# Designing an antibody Fv against a DUF4879 domain

Our target is a DUF4879 domain-containing protein from Clostridia.

Target sequence: MTVGSVSFAAPAAPLTDVMVYAVGSEQYGQYEYLDYDQIRTVEDHGGDPFYIVTADYGYSRQSSRIAKLNGIKLDYIGTEDIDTNGDSIVDVFLHYWDASGQTGGEFTYQATSENAPWNTYSDSIIIR

Starting Fv, numbered sequentially along each chain: VH: EVQLEQSGAELMKPGASVKISCKATGYSSKLDPLEWIKQRPGHSLEWIGEIHAVLDLTYYNEKVKGKVTFTADASSNTAYMQLSSLTSEDSAVYYCARVFLGLQYWGQGTTLTVSS VL: DIELTQSPATLSVTPGDSVSLSCRASQSVEKMLHWYQQKSHESPRLLIKYASKSTSGIPSRFSGSGSGTDFTLSINSVETEDFGVYFCQQGKSGQKTFGGGTKLDIK

Predicted starting complex, target first:
Amino acid sequence: MTVGSVSFAAPAAPLTDVMVYAVGSEQYGQYEYLDYDQIRTVEDHGGDPFYIVTADYGYSRQSSRIAKLNGIKLDYIGTEDIDTNGDSIVDVFLHYWDASGQTGGEFTYQATSENAPWNTYSDSIIIR
Amino acid sequence: EVQLEQSGAELMKPGASVKISCKATGYSSKLDPLEWIKQRPGHSLEWIGEIHAVLDLTYYNEKVKGKVTFTADASSNTAYMQLSSLTSEDSAVYYCARVFLGLQYWGQGTTLTVSS
Amino acid sequence: DIELTQSPATLSVTPGDSVSLSCRASQSVEKMLHWYQQKSHESPRLLIKYASKSTSGIPSRFSGSGSGTDFTLSINSVETEDFGVYFCQQGKSGQKTFGGGTKLDIK
């Protein structure tokens, strides 16, 4: 850190999309990674543990992140920061959601950009 | 039941390269993700990286970039870690592991000794 | 890289004692922190995931707490098979790191 100057941080990149990235559970025994346009999991999921991972492309407002399984809000576990191209700038955020003890169903996720233009993005998947 | 079997101990000279294998046996399962961990004697565990063979993705600890290469052979359920330009700092036990949400499989470790 | 500092470096106890092991992160890792045990001449094993969640097959005397930068592994009534080294690991960054470890020794 340099002494004697103040720099403003670069503005955080706005959120440009979200997706359901992966589903992992005791029943399957590992994570199933999902394609961008996938509408259903290939594998059956459920049990304890049972985690669902969503990806934000850009910065979302924490209070705007809503993950639901069968219409019931899931608890947030934490976020993994991903630098997809190795330039030391985090550009994807993986949010982990706890569905443990449940079985499959309709999962929905939405989030709103932290910065202008404040768009809301959503994605969903049927978990078998 | 899945088992991870690593190749045997290696004694190498500085400047050489070595390839350590990790073979999954037992019931049919993917090697994804498979992690590699280094432990020098009397030191902590060091995460080297992971390979997602089905997704064709590798992640390396930036401290080992250029020294370590991960590959996998899906037909034999075997993952490999190659270390190049060996120095005495590479002397360690190397583990492969698949750790997922409380289901965990560890290789027995491969001891690498680099001496002049 | 996110640095993890474990304390104490060594903890000497008598079986039956209850102990707490500390892990402190250089920046917030939220709940993306995991605890491993390694006994002498064995591979490591995962004890606690995501700060506080139990792992199948791990005795209930092991528990974890914390969020952000300060984390604790608790062992209620230490047993003789618990002696060994305990490591924390963060999964917040794609550059995963381990702490330096705490050695649990018999007094």
């Amino acid at each position: 850190m340099t002494v004697g100057s103040v720099s403003f941080a670069a503005p955080a990149a706005p959120l440009t999309d979200v997706m359901v990235y992966a589903v992992g559970s005791e029943q399957y025994g590992q994570y199933e990674y999902l394609d961008y346009d996938q509408i259903r999991t290939v594998e059956d999921h459920g049990g304890d543990p049972f985690y669902i991972v969503t990806a934000d492309y850009g910065y979302s407002r924490q209070s705007s992140r809503i993950a639901k399984l069968n219409g019931i809000k899931l608890d947030y576990i934490g976020t993994e920061d991903i630098d997809t191209n190795g330039d030391s700038i985090v550009d994807v955020f993986l949010h982990y959601w706890d569905a443990s003890g449940q079985t499959g169903g309709e999962f929905t996720y939405q989030a709103t950009s932290e910065n202008a233009p404040w768009n809301t993005y959503s994605d969903s998947i049927i978990i078998r | 039941e899945v088992q991870l079997e690593q190749s045997g101990a290696e004694l190498m000279k500085p400047g050489a390269s070595v390839k350590i294998s990790c073979k999954a046996t037992g019931y049919s399962s993917k090697l994804d993700p498979l992690e590699w961990i280094k432990q020098r004697p009397g030191h902590s565990l060091e995460w080297i990286g992971e390979i997602h063979a089905v997704l064709d993705l590798t992640y390396y600890n930036e401290k080992v970039k250029g020294k370590v290469t991960f590959t996998a052979d899906a037909s034999s359920n075997t993952a490999y870690m190659q270390l190049s330009s060996l120095t005495s700092e590479d002397s360690a036990v190397y583990y492969c592991a698949r750790v997922f949400l409380g289901l965990q499989y560890w290789g027995q470790g491969t001891t690498l000794t680099v001496s002049s | 890289d996110i640095e993890l500092t474990q304390s104490p470096a060594t903890l000497s106890v008598t079986p039956g004692d209850s102990v707490s092991l500390s892990c402190r992160a250089s920046q917030s890792v939220e709940k993306m922190l995991h605890w491993y045990q390694q006994k002498s001449h064995e591979s490591p094993r995962l004890l606690i995931k995501y700060a506080s969640k139990s792992t199948s097959g791990i005795p209930s005397r092991f528990s974890g707490s914390g969020s952000g930068t300060d984390f604790t592994l608790s062992i209620n009534s230490v047993e003789t098979e618990d002696f060994g080294v305990y490591f924390c690991q963060q999964g917040k960054s794609g550059q995963k790191t381990f702490g330096g470890g705490t050695k649990l020794d018999i007094k």

Every structure and binding effect here is a computed estimate that only experiments could confirm.

## 1. Light-chain Y50I + S93P

We begin with the starting design as the reference. Its Y50, in CDR-L2, rests against target Y51 and I77, while S93, in CDR-L3, grazes target D81.

Predicted binding under this pair is severely impaired, and the mutant has no reliable placement on the target. Losing the aromatic face could matter, as could stiffening a loop with proline.

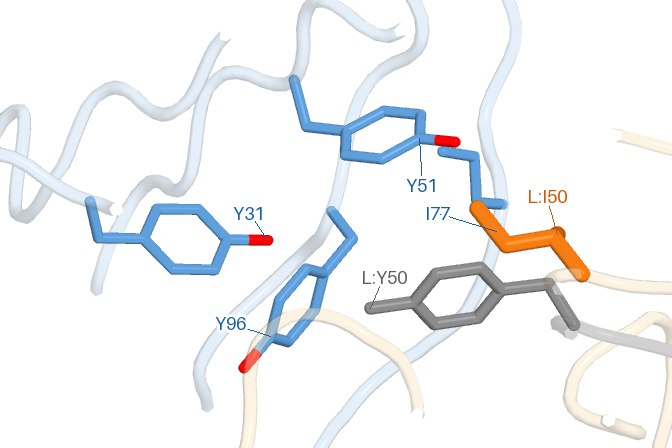
Light-chain Y50I near target Y51 and I77, with the old side chain gray, the new one orange and target residues blue. Each close-up shows one of several predicted models, with close polar atoms joined by dashes; only those that persist from model to model count as bonds in the text.

## 2. Heavy-chain L103Y + light-chain S93N

Heavy-chain L103, in CDR-H3, leans on target G29. Light-chain S93 has just that faint contact with target D81.

If we introduce both replacements, binding is expected to weaken sharply. No dependable complex emerges. Tyrosine may be too bulky so near the target's backbone, but we cannot separate its effect from the asparagine's.

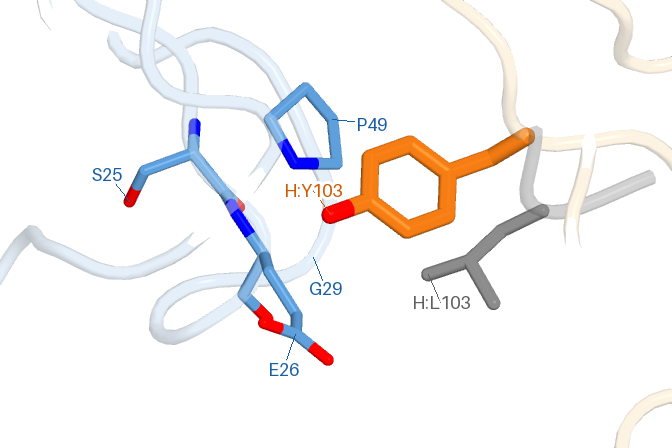
Heavy-chain L103Y overlaid on the reference pose, near target E26 and G29.

## 3. Light-chain M32D + K92H

M32, in CDR-L1, lies against target G78, T79 and Y96. K92, in CDR-L3, hydrogen-bonds to the backbones of target T79 and D81 and forms a salt bridge with D81.

Applied to the reference, this pair strongly disfavors binding in the prediction, leaving the arrangement uncertain. Aspartate would bring charge into a greasy contact, and histidine, shorter than lysine and mostly neutral, would probably give up the salt bridge.

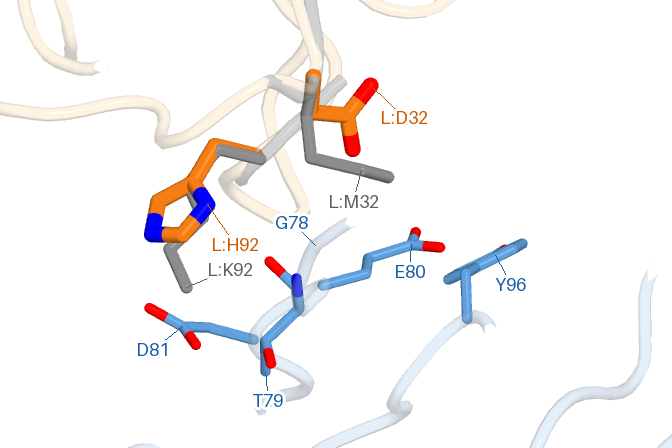
Light-chain M32D + K92H overlaid on the reference pose, near target T79, D81 and Y96.

## 4. Light-chain E30D + K92Y

E30, in CDR-L1, hydrogen-bonds to target Y76 and the backbone of target T79. K92 holds the same strand, pairing its charge with target D81.

With these in place, the target is predicted to be engaged far worse than by the reference. We get no trustworthy pose. Aspartate keeps the charge but may fall short of its partners, and tyrosine cannot form a salt bridge.

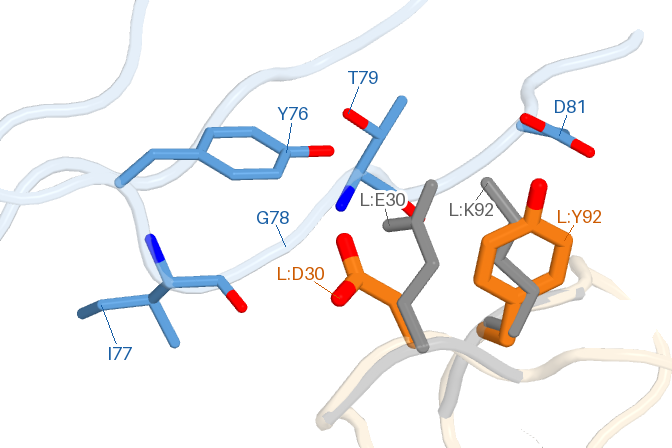
Light-chain E30D + K92Y overlaid on the reference pose, near target Y76, T79 and D81.

## 5. Heavy-chain K30L + light-chain E30Q

Heavy-chain K30, in CDR-H1, only brushes target Y28 and Q30. Light-chain E30 makes the hydrogen bonds we just met.

The predicted effect on the binder's hold? Much looser, with no settled docking. Glutamine keeps glutamate's length, so perhaps the charge matters, although the leucine could also be responsible.

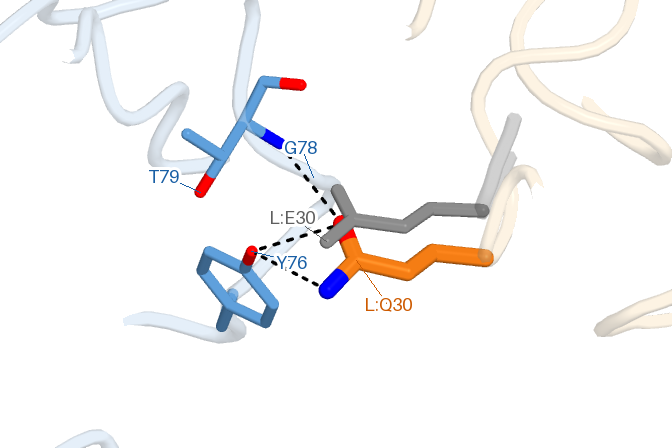
Light-chain E30Q near target Y76, G78 and T79.

## 6. Heavy-chain F100P + light-chain E30L + K92D

Heavy-chain F100, in CDR-H3, nestles against target G24, G29, Q30 and Y31. Light-chain E30 and K92 make polar contacts around target T79.

Modelled binding under these replacements is badly impaired, and the complex is poorly defined. Each is a plausible cause: proline removes the aromatic ring, leucine's side chain cannot hydrogen-bond, and aspartate would repel target D81.

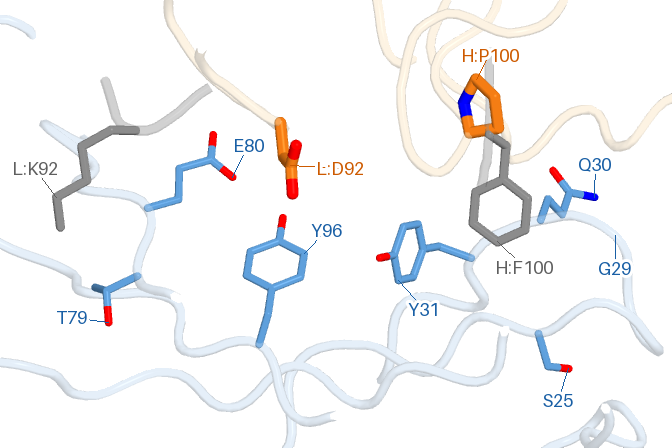
Heavy-chain F100P and light-chain K92D overlaid on the reference pose, near target Q30, Y31, T79 and E80.

## 7. Heavy-chain F100Y + L101E + light-chain K31S

Beside heavy-chain F100, L101 contacts target G24, Y31, P49 and Y51. Light-chain K31, in CDR-L1, skims target I77.

If all three are introduced, binding is expected to stay about the same. Heavy-chain Y100 only grazes target Y31, E101 rests on that same residue, and light-chain S31 still skims target I77. New hydrogen bonds run from heavy-chain H52 to target Y21 and from heavy-chain Y105 to the backbone of target G29, perhaps offsetting the lost packing. We keep the reference.

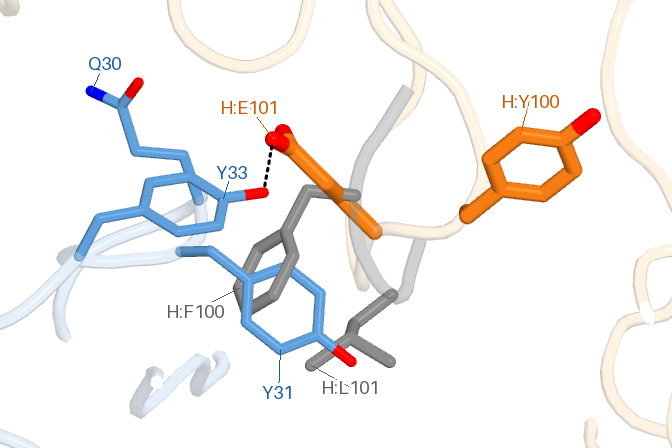
Heavy-chain F100Y + L101E near target Q30, Y31 and Y33, with the old binder overlaid on the new pose.

## 8. Heavy-chain K30Q + light-chain M32T + G91R

Heavy-chain K30 lightly meets target Y28 and Q30. Light-chain M32 covers target G78, T79 and Y96, and G91, in CDR-L3, just reaches target E80.

Applied to the reference, this set is computed to disfavor binding heavily. No credible pose remains. Threonine may not fill methionine's space, and arginine, however attractive beside an acid, may not fit where glycine sits.

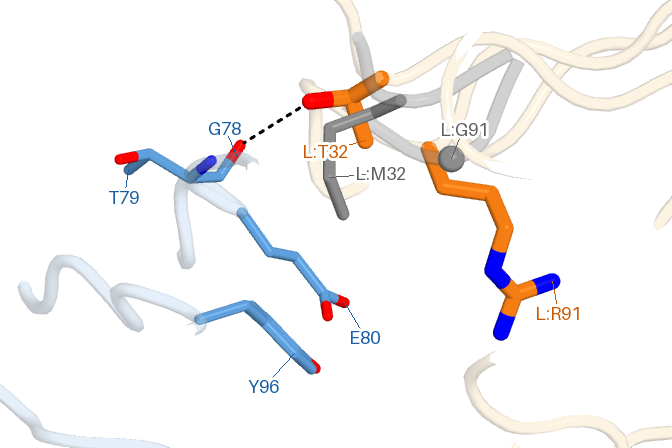
Light-chain M32T + G91R near target T79, E80 and Y96.

## 9. Heavy-chain H52Y + L101D + light-chain Y50I

Heavy-chain H52, in CDR-H2, brushes target Y33. Heavy-chain L101 and light-chain Y50 both lean on target Y51, among other neighbors.

With this trio in place, predicted engagement is far worse than the reference's, and the placement is unreliable. Mutant 7 tolerates an acid at heavy-chain 101, so charge alone is a weak explanation. Y50I recurs from mutant 1, making it a suspect, though it is never isolated.

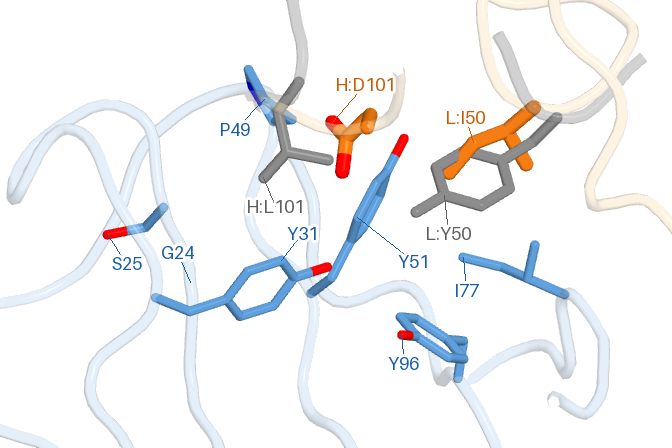
Heavy-chain L101D and light-chain Y50I overlaid on the reference pose, near target Y31, Y51 and I77.

## 10. Heavy-chain V99D

V99 sits in CDR-H3, just before F100, and makes no lasting contact with the target.

And the predicted hold? Tighter, so this mutant becomes the reference. D99 makes no lasting contact either, but heavy-chain F100 now also reaches target S25. The aspartate may act indirectly, by adjusting the loop's shape.

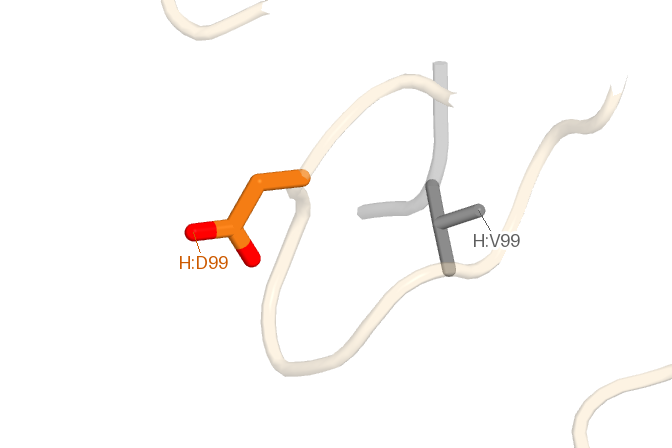
Heavy-chain V99D, with no target residue close enough to draw.

## 11. Light-chain K92R

We return to K92, with its salt bridge to target D81 and hydrogen bonds to the backbones of target T79 and D81.

Predicted binding under K92R is impaired, and we keep the reference. Yet arginine retains those bonds and adds packing against target T79, while heavy-chain Y59 meets target I82. The contacts do not explain the decline.

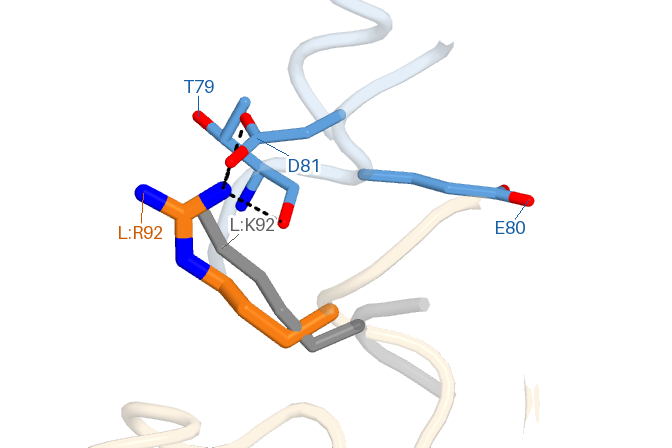
Light-chain K92R near target T79, E80 and D81.

## 12. Heavy-chain F100Y + L101F

In the current reference, F100 contacts target G24, S25, G29, Q30 and Y31, while L101 contacts target Y31, P49 and Y51.

If we introduce this pair, binding is expected to improve, and we carry both forward. Y100 stays against target G29, Q30 and Y31 and hydrogen-bonds to the backbone of target S25. F101 lies against target G24, Y31 and Y51, and its backbone hydrogen-bonds to Y31, as does heavy-chain D99. An added hydroxyl and a ring among tyrosines plausibly suit this patch, but the credit belongs to the pair.

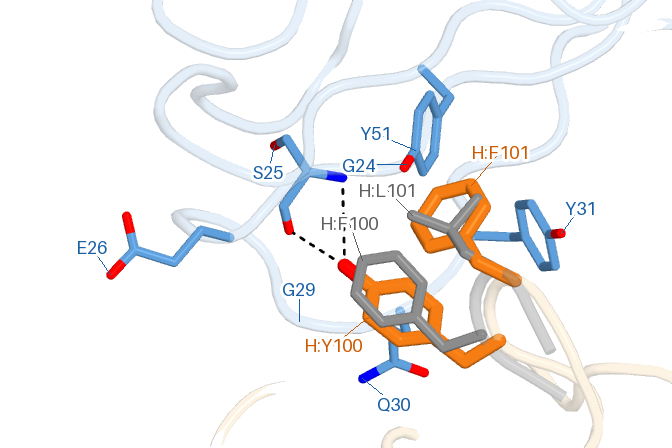
Heavy-chain F100Y + L101F near target S25, Q30, Y31 and Y51.

## 13. Heavy-chain K30N + light-chain K92R + G94K

Heavy-chain K30 now has no persistent target contact. Light-chain K92 still holds target T79 and D81, and G94, in CDR-L3, shares a backbone hydrogen bond with D81.

Applied to the reference, this set favors predicted binding, and all three replacements are kept. Light-chain K94 preserves the backbone bond, gains a salt bridge to target E80 and rests on target I82. R92 behaves as in mutant 11, and heavy-chain N30 grazes target Q30.

Elsewhere on the heavy chain, P33 moves from target Y33 to Y31, L55 meets target Y33, and Y59 meets target I82. Heavy-chain Y27 loses target Q30, and D99 loses its hydrogen bond. Since K92R alone is unfavorable in the earlier background, K94 is a tempting explanation for the gain, but nothing isolates it.

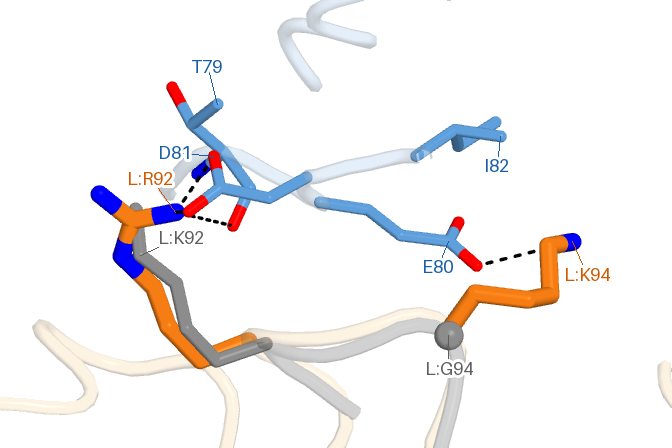
Light-chain K92R + G94K near target T79, E80, D81 and I82.

## 14. Heavy-chain S28D

S28, in CDR-H1, hydrogen-bonds to target Q30.

With S28D in place, the target is predicted to be engaged about as well as by the reference, which we keep. D28 bonds to the same glutamine through its own backbone, so one hydrogen bond may simply stand in for another.

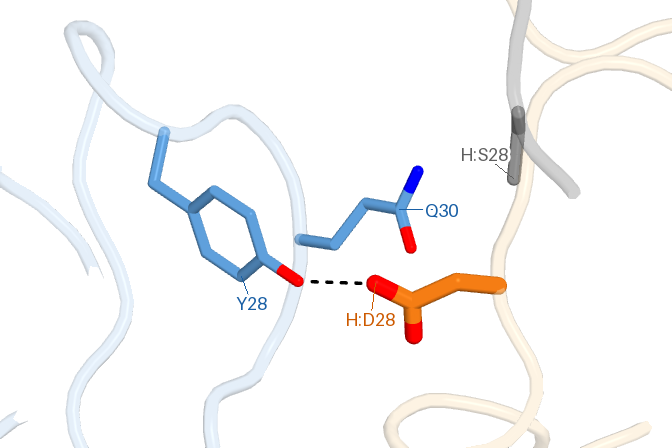
Heavy-chain S28D near target Y28 and Q30, with the old binder overlaid on the new pose.

## 15. Heavy-chain S28D + S29L + L31I

All three sit in CDR-H1. S28 bonds to target Q30, S29 brushes it, and L31 has no stable contact.

The modelled hold? Neither clearly tighter nor looser, so the reference stays. D28 again uses its backbone, L29 has no lasting contact, and I31 skims target Y28, Q30, Y31 and Y33. Heavy-chain Y27 and D32 pick up target Q30, D32 with a hydrogen bond, while heavy-chain R98 loses its bond there. The loop seems to trade contacts without net gain.

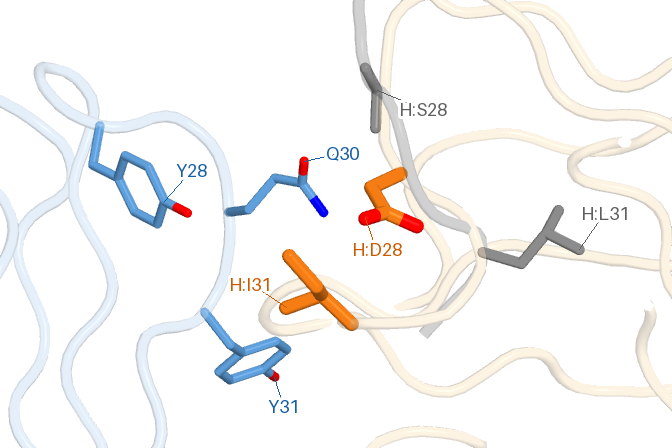
Heavy-chain S28D + L31I near target Y28, Q30 and Y31, with the old binder overlaid on the new pose.

## 16. Heavy-chain Y100S + light-chain E30L + Y50M

Heavy-chain Y100 lies against target G24, G29, Q30 and Y31, hydrogen-bonding to the backbones of target S25 and Q30. Light-chain E30 holds target Y76, G78 and T79, and Y50 covers target Y51 and I77.

Predicted binding under these replacements is severely impaired, with no believable pose. Removing aromatic rings and a hydrogen-bonding acid together probably weakens both chains' grip.

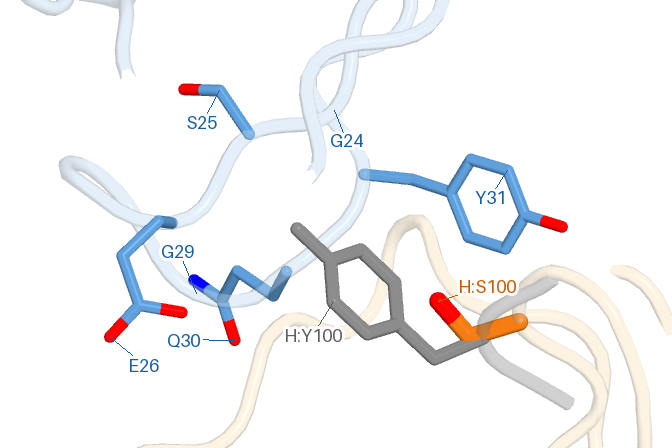
Heavy-chain Y100S overlaid on the reference pose, near target S25, G29, Q30 and Y31.

## What this target wants

The best design is mutant 13, carrying heavy-chain K30N + V99D + F100Y + L101F and light-chain K92R + G94K. Its interface is confidently modelled, and its predicted binding is far better than the start's.

Final sequence: VH: EVQLEQSGAELMKPGASVKISCKATGYSSNLDPLEWIKQRPGHSLEWIGEIHAVLDLTYYNEKVKGKVTFTADASSNTAYMQLSSLTSEDSAVYYCARDYFGLQYWGQGTTLTVSS VL: DIELTQSPATLSVTPGDSVSLSCRASQSVEKMLHWYQQKSHESPRLLIKYASKSTSGIPSRFSGSGSGTDFTLSINSVETEDFGVYFCQQGRSKQKTFGGGTKLDIK

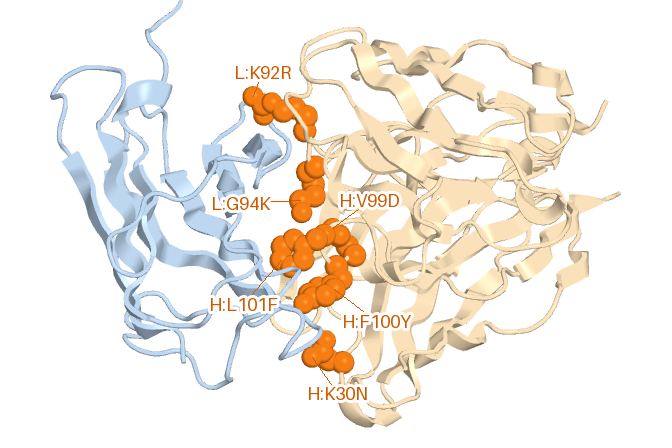
The final complex, with the target pale blue, the binder pale orange and side chains that differ from the start as orange spheres.

On the heavy chain, the predictions favor aromatic residues at 100 and 101, against target G24, the G29–Y31 loop and Y51. They also favor aspartate at 99, although it needs no direct contact to help. The CDR-H1 replacements in mutants 14 and 15 offer no clear gain.

On the light chain, they favor keeping E30 for hydrogen bonds to target Y76 and T79, hydrophobic M32 against target G78, T79 and Y96, and aromatic Y50 against target Y51 and I77. Long, positive side chains suit this acidic surface: light-chain K53 pairs with target D98, R92 with D81, and K94 with E80. Arginine at 92, however, is supported only in combination.

The predictions argue against shrinking heavy-chain 100, removing the positive charge at light-chain 92, or replacing light-chain E30, M32 or Y50. Each of those warnings comes from mutants with several replacements, so how much each position contributes remains uncertain.